Engineer: The target is a DUF4387 domain-containing protein, possibly a single domain of it: MKAKKLGELAKTIRSKNAGVNKITFDIIFRDRATYEAVKLSRAITRASMAALYGIGQERISDFVEYDPGLAIKFTIFRRAPSGSAGDGDIFGAQQYAPLLDVPVMLRTTHP

The starting minibinder is: SEALIRRLAEEVIALGVDAELADSVARSPGFTLSEAKLMARFLAEKGHHFEAYQEPDGTIRFRRLN

Backbone model:
């Protein structure tokens, strides 16, 4: 078994505002083998992304493994109170940055 | 088939279509330039205007128009 950073495995990692209270994250892979290996590792799930961003899973409004596009996409939805000025801006300057260092445990059939 | 390509177009629109996602769909083995142009037509029917083209090495790409 071997660990790699998600930022090294993905072709593209980006985030984009989706309306006033949502941020969509895209993780796009270069080839099917890498995409499938990352899915099998379970490094990127609704639960793990909620933990990464310090939120409850209910704040992830969409989570999609889009096989034809070799992409995993998810959206973080702020609660109505989080629209107030006092929200601890966990999504500000570091929207996609936490994804870069997510460890992915890759299995090998030969060490 | 035409029905599969239309479904793909509808799916990428629902996910927030852009050139990079469309390019990734076209990387599937056996995906042809004709299928990419058909996909571009279906995207255009929904207001998303892309041109599908093939680079000299055979790579199929999309680029947004206007």
């Amino acid at each position: 078994m071997k660990a790699k950073k998600l930022g090294e495995l993905a072709k593209t990692i980006r985030s984009k505002n989706a309306g006033v209270n949502k941020i969509t994250f895209d993780i796009i892979f270069r080839d099917r083998a890498t995409y499938e290996a990352v899915k099998l590792s379970r490094a990127i799930t609704r639960a793990s992304m909620a933990a990464l961003y310090g939120i409850g899973q209910e704040r992830i409004s969409d989570f999609v493994e889009y096989d034809p596009g070799l992409a995993i996409k998810f959206t973080i939805f702020r609660r109505a109170p989080s629209g107030s000025a006092g929200d601890g801006d966990i999504f500000g300057a570091q929207q996609y940055a936490p994804l870069l260092d997510v460890p992915v445990m890759l299995r090998t059939t030969h060490p | 088939s035409e029905a599969l390509i239309r479904r793909l177009a509808e799916e990428v629109i629902a996910l927030g279509v852009d050139a990079e996602l469309a390019d990734s769909v076209a990387r599937s083995p056996g995906f042809t330039l004709s299928e990419a142009k058909l996909m571009a037509r279906f995207l255009a029917e929904k207001g998303h205007h892309f041109e599908a083209y093939q680079e000299p090495d055979g790579t199929i790409r999309f680029r947004r128009l206007n």

Analyst: All structures and changes in binding here are predictions, not measurements.

Engineer: The first round is S28N. The binder's S28, in helix 2, grazes the target's R32 and P68. Which direction does predicted affinity move?

Analyst: Sharply downward. The variant finds no reliable position on the target, so the starting design remains the baseline. Asparagine may be too bulky for this spot.

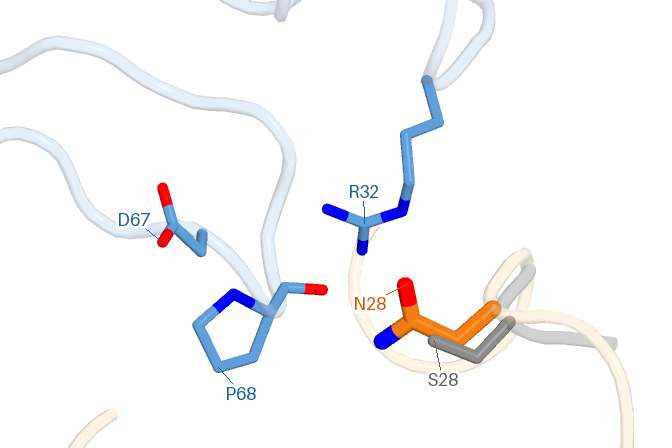
S28N near the target's R32, D67 and P68, with the old side chain gray, the new one orange and target residues blue. Throughout, dashed lines are the polar contacts of just the one model drawn; the text follows the consensus of the predictions, so the two can differ.

Engineer: Next is G16N, at a binder loop glycine with no steady target contact. Might this variant be expected to bind more poorly?

Analyst: No, it should bind better, and G16N joins the baseline. The asparagine brushes the target's K16 and K73. A polar amide may suit those lysines, though such light contact hardly explains the gain.

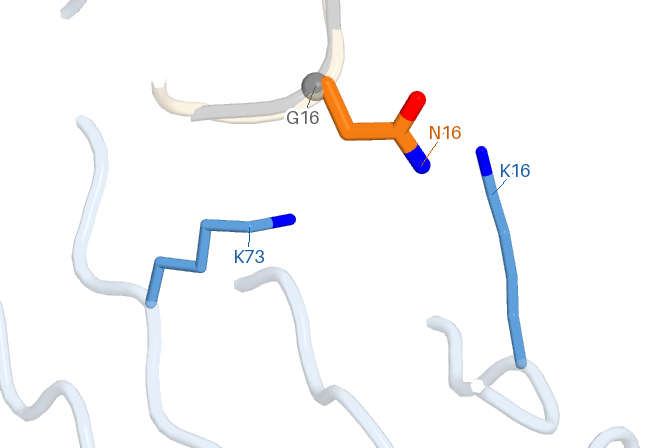
G16N beside the target's K16 and K73.

Engineer: The binder's V17, in the same loop, also has no regular contact with the target. Is V17L a better, worse or equivalent binder?

Analyst: Much worse, by prediction, with no dependable bound structure. Valine stays. Contacts don't explain this; perhaps it helps shape the loop.

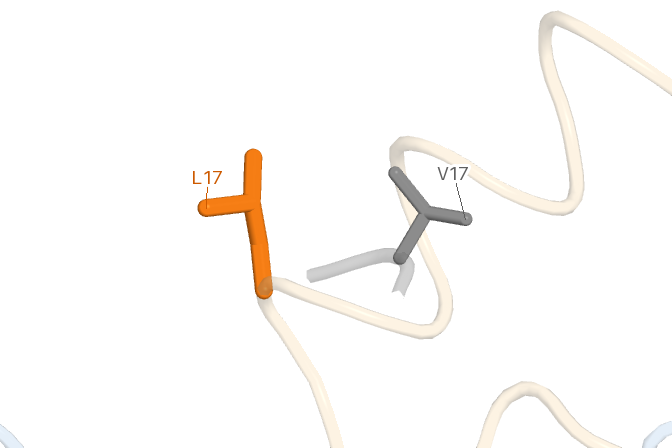
V17L, with no target residue close enough to draw.

Engineer: The binder's L21, in helix 2, lightly touches the target's I28, Y66, G69 and A71. Is L21I affinity-enhancing, reducing or neutral?

Analyst: Strongly reducing in the prediction, which leaves the binder's placement uncertain. We keep leucine. Isoleucine is just as large, but branches next to the backbone, which may fit this helix and surface poorly.

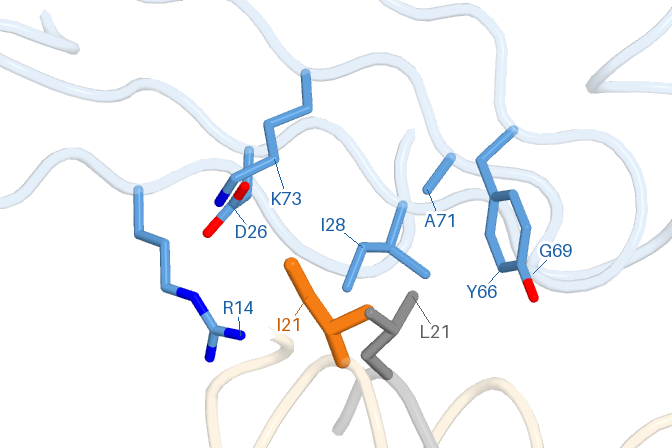
L21I among target residues including I28, Y66, G69 and A71.

Engineer: The binder's K37, in helix 3, makes no lasting target contact. Is predicted binding lower or higher after K37E?

Analyst: Far lower, with no trustworthy complex, so lysine stays. The charge reversal might disturb the binder itself, but the interface offers no explanation.

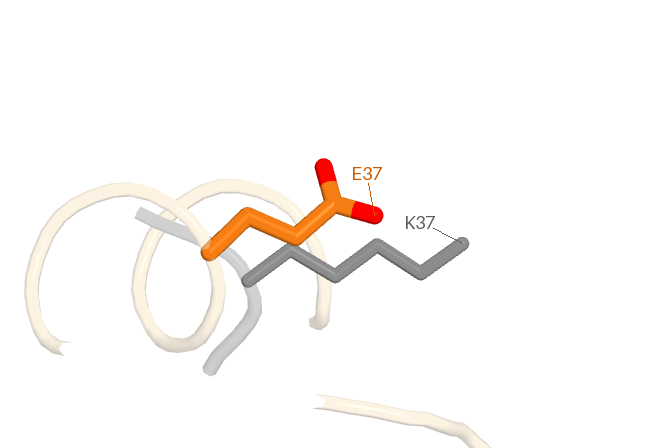
K37E, with no target residue near enough to show.

Engineer: The binder's L15, in helix 1, rests against the target's V64, Y66 and K73, and its backbone hydrogen-bonds to K73. Would L15F be preferred over the baseline?

Analyst: No, the baseline is expected to bind far better. The variant has no convincing docked position. The ring is hydrophobic too, but may be the wrong shape for leucine's place.

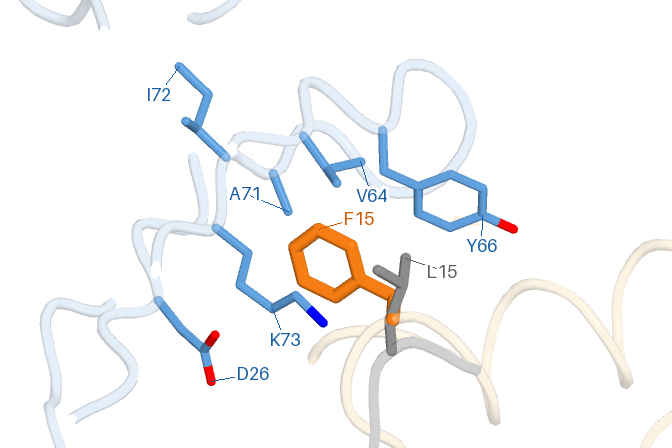
L15F with target residues including V64, Y66 and K73.

Engineer: Now S28N on the baseline carrying G16N, where the binder's serine has no steady target contact. Which way does affinity go?

Analyst: Steeply down again in the prediction, with no settled binding mode. Serine stays. Its lost contacts can't be the reason here, which suggests the asparagine itself is poorly accommodated.

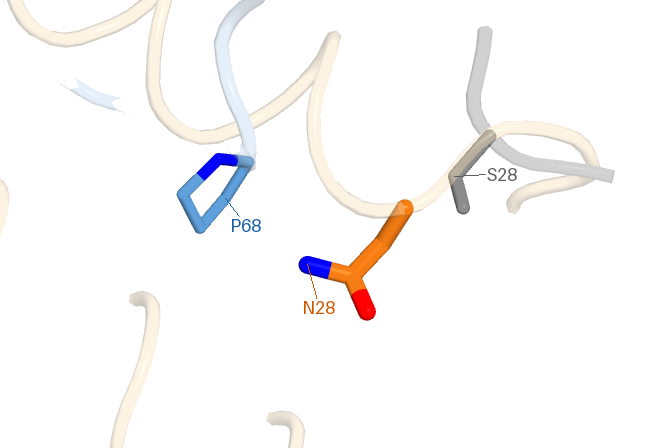
S28N near the target's P68.

Engineer: L15K puts lysine in place of the binder leucine lying against the target's V64, Y66 and K73. Should we expect poorer binding?

Analyst: Yes, much poorer binding is expected, and we drop it. No clear complex emerges. Lysine would bring charge onto a largely nonpolar patch, close to the target's own positive K73.

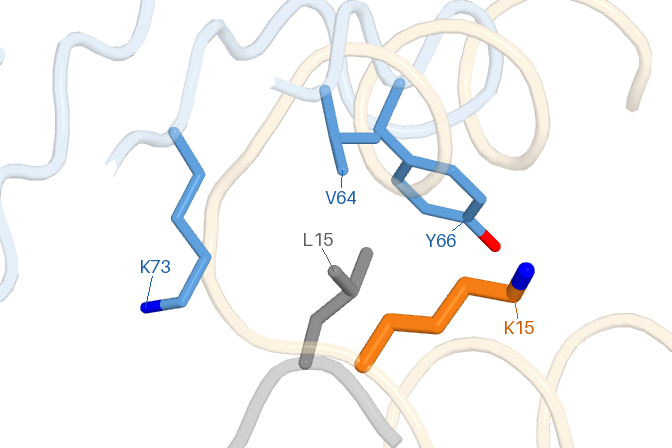
L15K by the target's V64, Y66 and K73.

Engineer: The binder's E20, in helix 2, sits against the target's T12 and hydrogen-bonds to it. How does E20D rate: better, worse or equivalent?

Analyst: Far worse as modelled, without a reliable placement, so glutamate stays. Aspartate keeps the charge but is one carbon shorter, so it may fall short of T12.

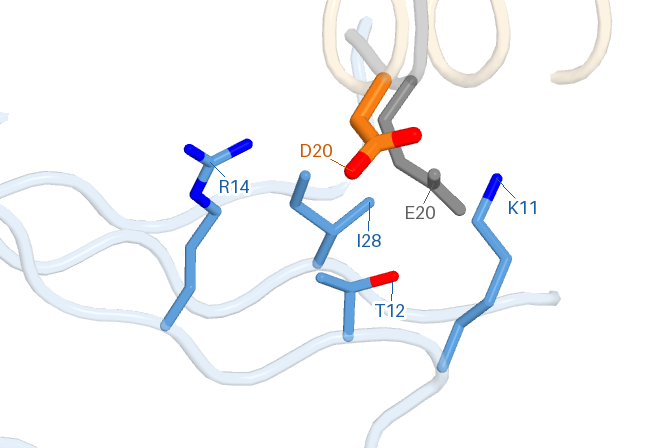
E20D near the target's K11, T12, R14 and I28.

Engineer: L15I swaps the binder leucine on the target's V64, Y66 and K73 for its isomer. Does that enhance affinity, reduce it or leave it alone?

Analyst: It is predicted to reduce it greatly, and we keep leucine. The variant can't be placed with confidence. Hydrophobicity and size are preserved, so shape probably matters here.

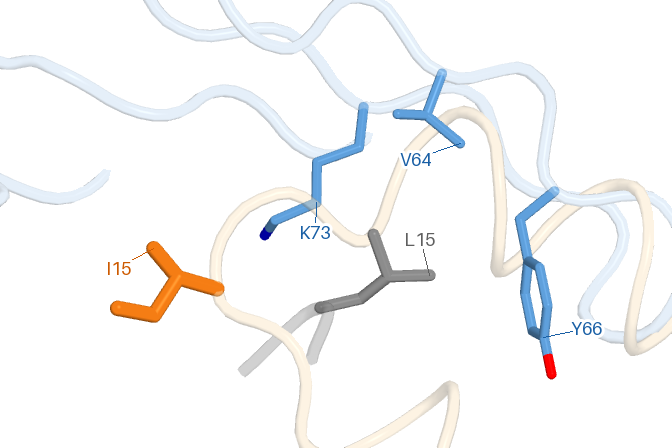
L15I by the target's V64, Y66 and K73.

Engineer: The binder's E11, in helix 1, lies against the target's Y66 and hydrogen-bonds to it. Is binding lower or higher with E11D?

Analyst: Computed binding is much lower, with no well-defined complex, so E11 stays. The shorter acid may be unable to both lie along the tyrosine and bond to it.

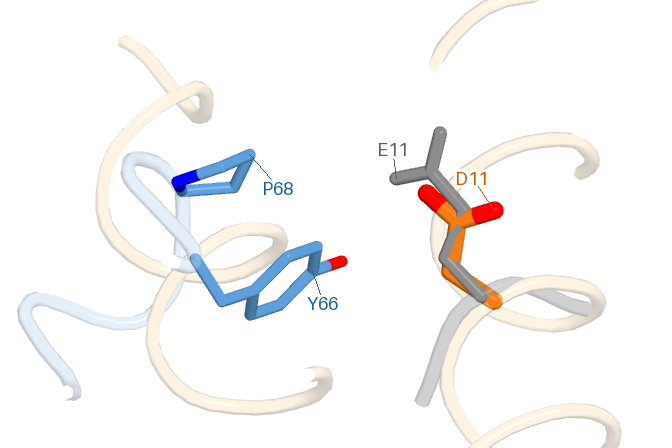
E11D near the target's Y66 and P68.

Engineer: L15D puts an acid where the binder's leucine meets the target's V64, Y66 and K73. Is it preferable to the baseline?

Analyst: No, the baseline should bind far better, and the variant's position is unresolved. Aspartate could in principle pair with K73, but that seemingly can't replace leucine's nonpolar fit.

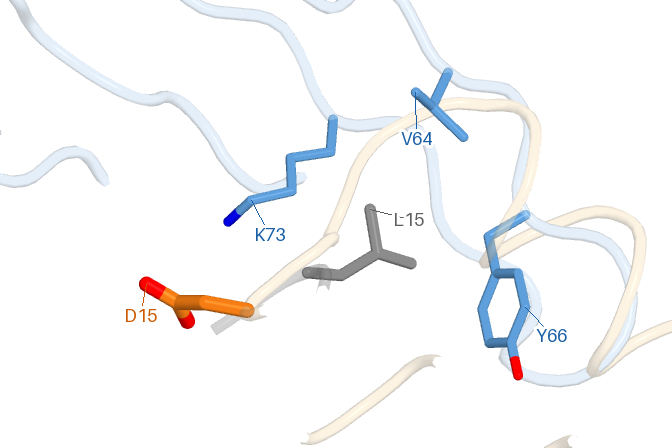
L15D by the target's V64, Y66 and K73.

Engineer: With E11L, leucine replaces the binder glutamate that touches and hydrogen-bonds to the target's Y66. Where does affinity move?

Analyst: Far downward in the prediction, which yields no credible complex, so we discard it. Leucine's side chain can't hydrogen-bond. Together with E11D, this suggests the position needs both reach and a polar tip.

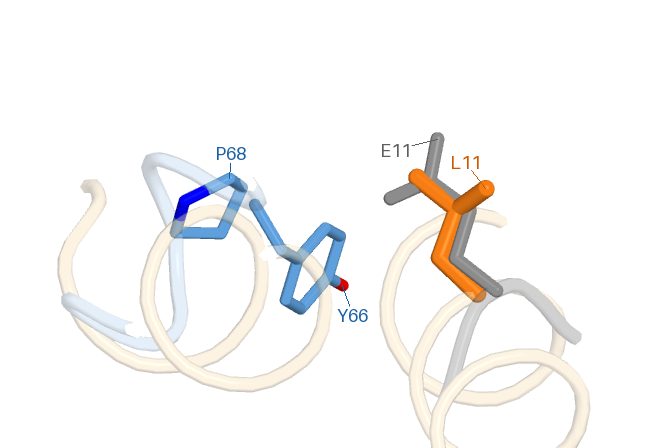
E11L near the target's Y66 and P68.

Engineer: The binder's loop residue D18 forms a salt bridge with the target's R14. Might D18N bind more poorly?

Analyst: Yes, far more poorly by prediction, with no secure placement. Aspartate stays. Asparagine is nearly the same shape but neutral, pointing to the charge as what matters.

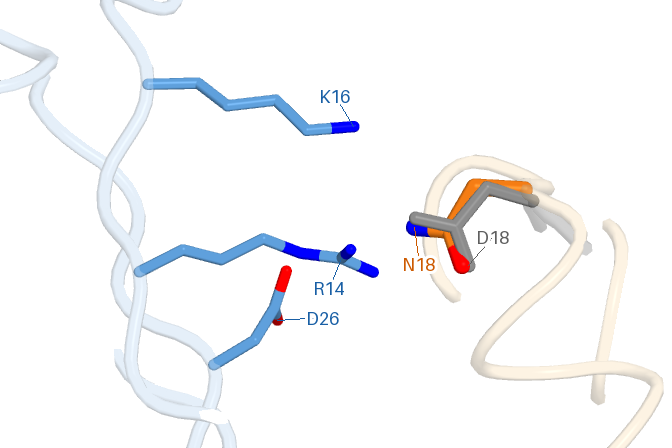
D18N near the target's R14, K16 and D26.

Engineer: E20N changes the binder glutamate that contacts and hydrogen-bonds to the target's T12. Better, worse or equivalent?

Analyst: Much worse in the model, again without a dependable complex, so we keep E20. Asparagine and aspartate differ in charge yet both fare badly, so their shared shortness is a plausible cause.

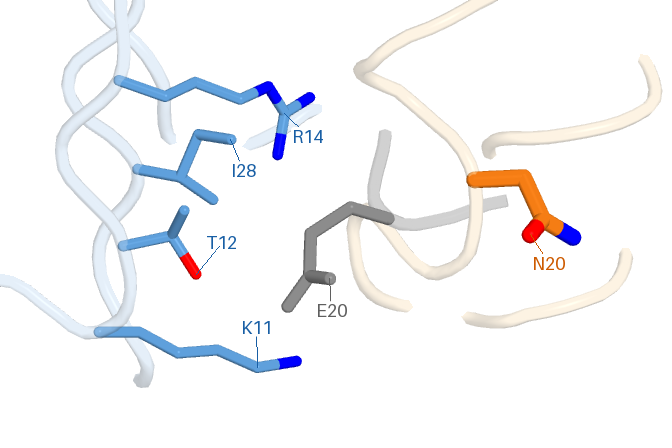
E20N near the target's K11, T12, R14 and I28.

Engineer: The binder's P29, in helix 2, has no consistent target contact. How would you categorise P29M: enhancing, reducing or neutral?

Analyst: Strongly enhancing, as predicted, and P29M joins G16N in the baseline. Methionine settles against the target's P68, and the binder's S28 gains a hydrogen bond to that proline's backbone. The binder's D18 also comes near the target's like-charged D26, a possible cost. The gain likely comes from the new nonpolar contact, and perhaps from freeing the backbone of proline's constraint.

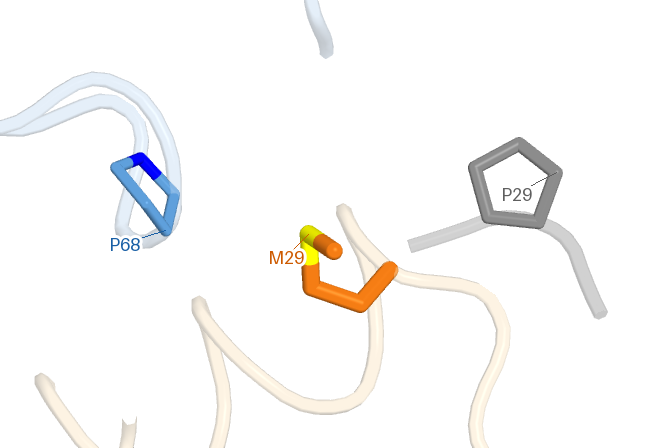
P29M beside the target's P68.

Engineer: The binder's R61, in strand 2, makes no steady contact with the target. Is binding lower or higher after R61H?

Analyst: Neither; predicted binding is essentially the same, and the baseline keeps arginine. Histidine doesn't engage the target either, which probably explains the indifference.

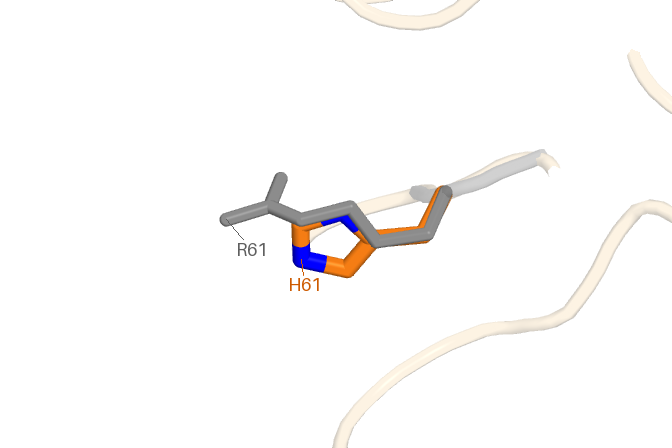
R61H, with no target residue within drawing range.

Engineer: Now L15F on the G16N/P29M baseline. The binder's leucine still lies against the target's V64, Y66 and K73, with its backbone bond to K73. Would the variant be preferred?

Analyst: No, the baseline is predicted to bind better, and stays. The phenylalanine keeps those contacts and adds the target's A71 and I72. The binder's N16 gains a hydrogen bond to the target's D26, and its L21 meets the target's G69. But the binder's R27 loses its packing against the target's R30, and its S28 loses a hydrogen bond to the target's R32. The ring may shift the binder, trading away more than it adds.

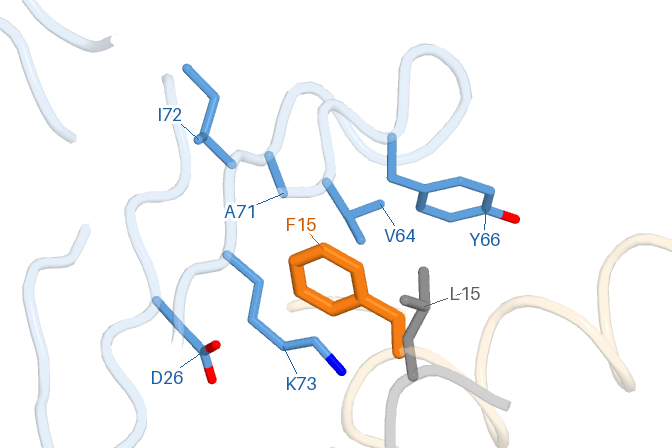
L15F among the target's D26, V64, Y66, A71, I72 and K73.

Engineer: And L21I on this baseline, where the binder's leucine only skims the target's I28, Y66, G69 and A71? Which way does affinity move?

Analyst: Well downward; the predicted loss is large, so leucine stays. Isoleucine presses on the target's I28 and Y66, and the binder's V25 now meets the target's Y66 and P68. However, the binder's V12 leaves that tyrosine, its L15 loses the backbone bond to the target's K73, and its S28 loses the bond to the target's R32. The altered branching appears to reseat the binder at the expense of established contacts.

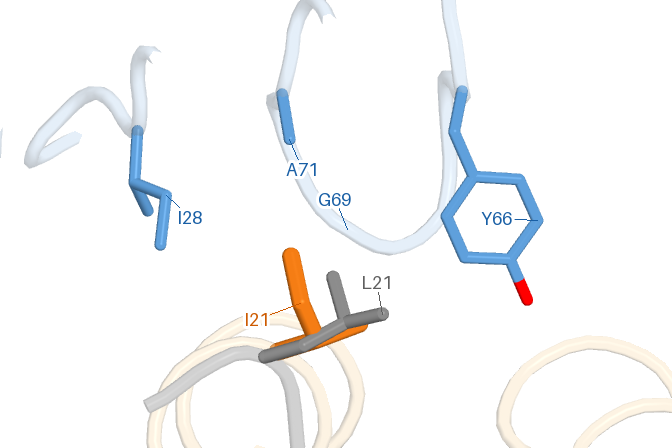
L21I with the target's I28, Y66, G69 and A71.

Engineer: Which design comes out best overall?

Analyst: G16N/P29M, which has a confidently modelled interface and is predicted to bind far better than the start: SEALIRRLAEEVIALNVDAELADSVARSMGFTLSEAKLMARFLAEKGHHFEAYQEPDGTIRFRRLN

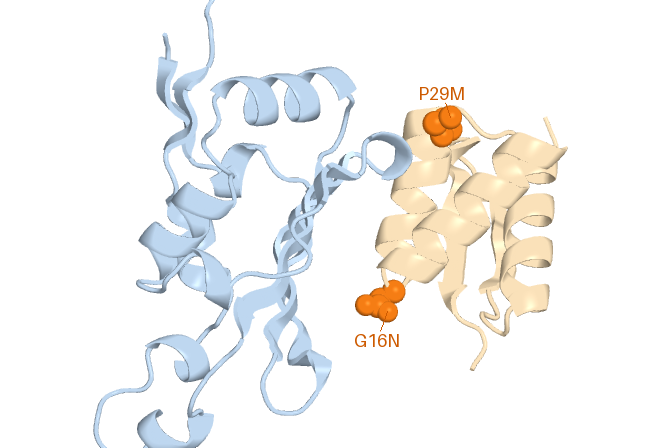
The final complex, with the target pale blue, the binder pale orange and side chains that differ from the start as orange spheres.

Engineer: What does this target want from a binder?

Analyst: The predictions favor a closely fitted nonpolar surface over the target's V64, Y66 and P68. The binder's L15 and V12 lie against the tyrosine, its L8 and M29 cover the proline, and leucine suits binder position 21 better than isoleucine.

Around that, they favor a long acid at binder position 11 for the target's Y66, another at 20 for the target's T12 and R14, and aspartate at 18 for the target's R14 and K16. Asparagine is preferred to glycine at binder position 16. The binder's small S28 bonds to the target's R32 and P68 backbone, while its S24 and R27, neither of them varied, also bond to target backbone.

They disfavor shortening or neutralising those acids, asparagine at binder position 28, and charge, a ring or different branching at 15. Even V17L and K37E, with no steady target contact to lose, are predicted to cost heavily. The modelled gains come from giving unengaged positions a new contact while preserving the existing fit.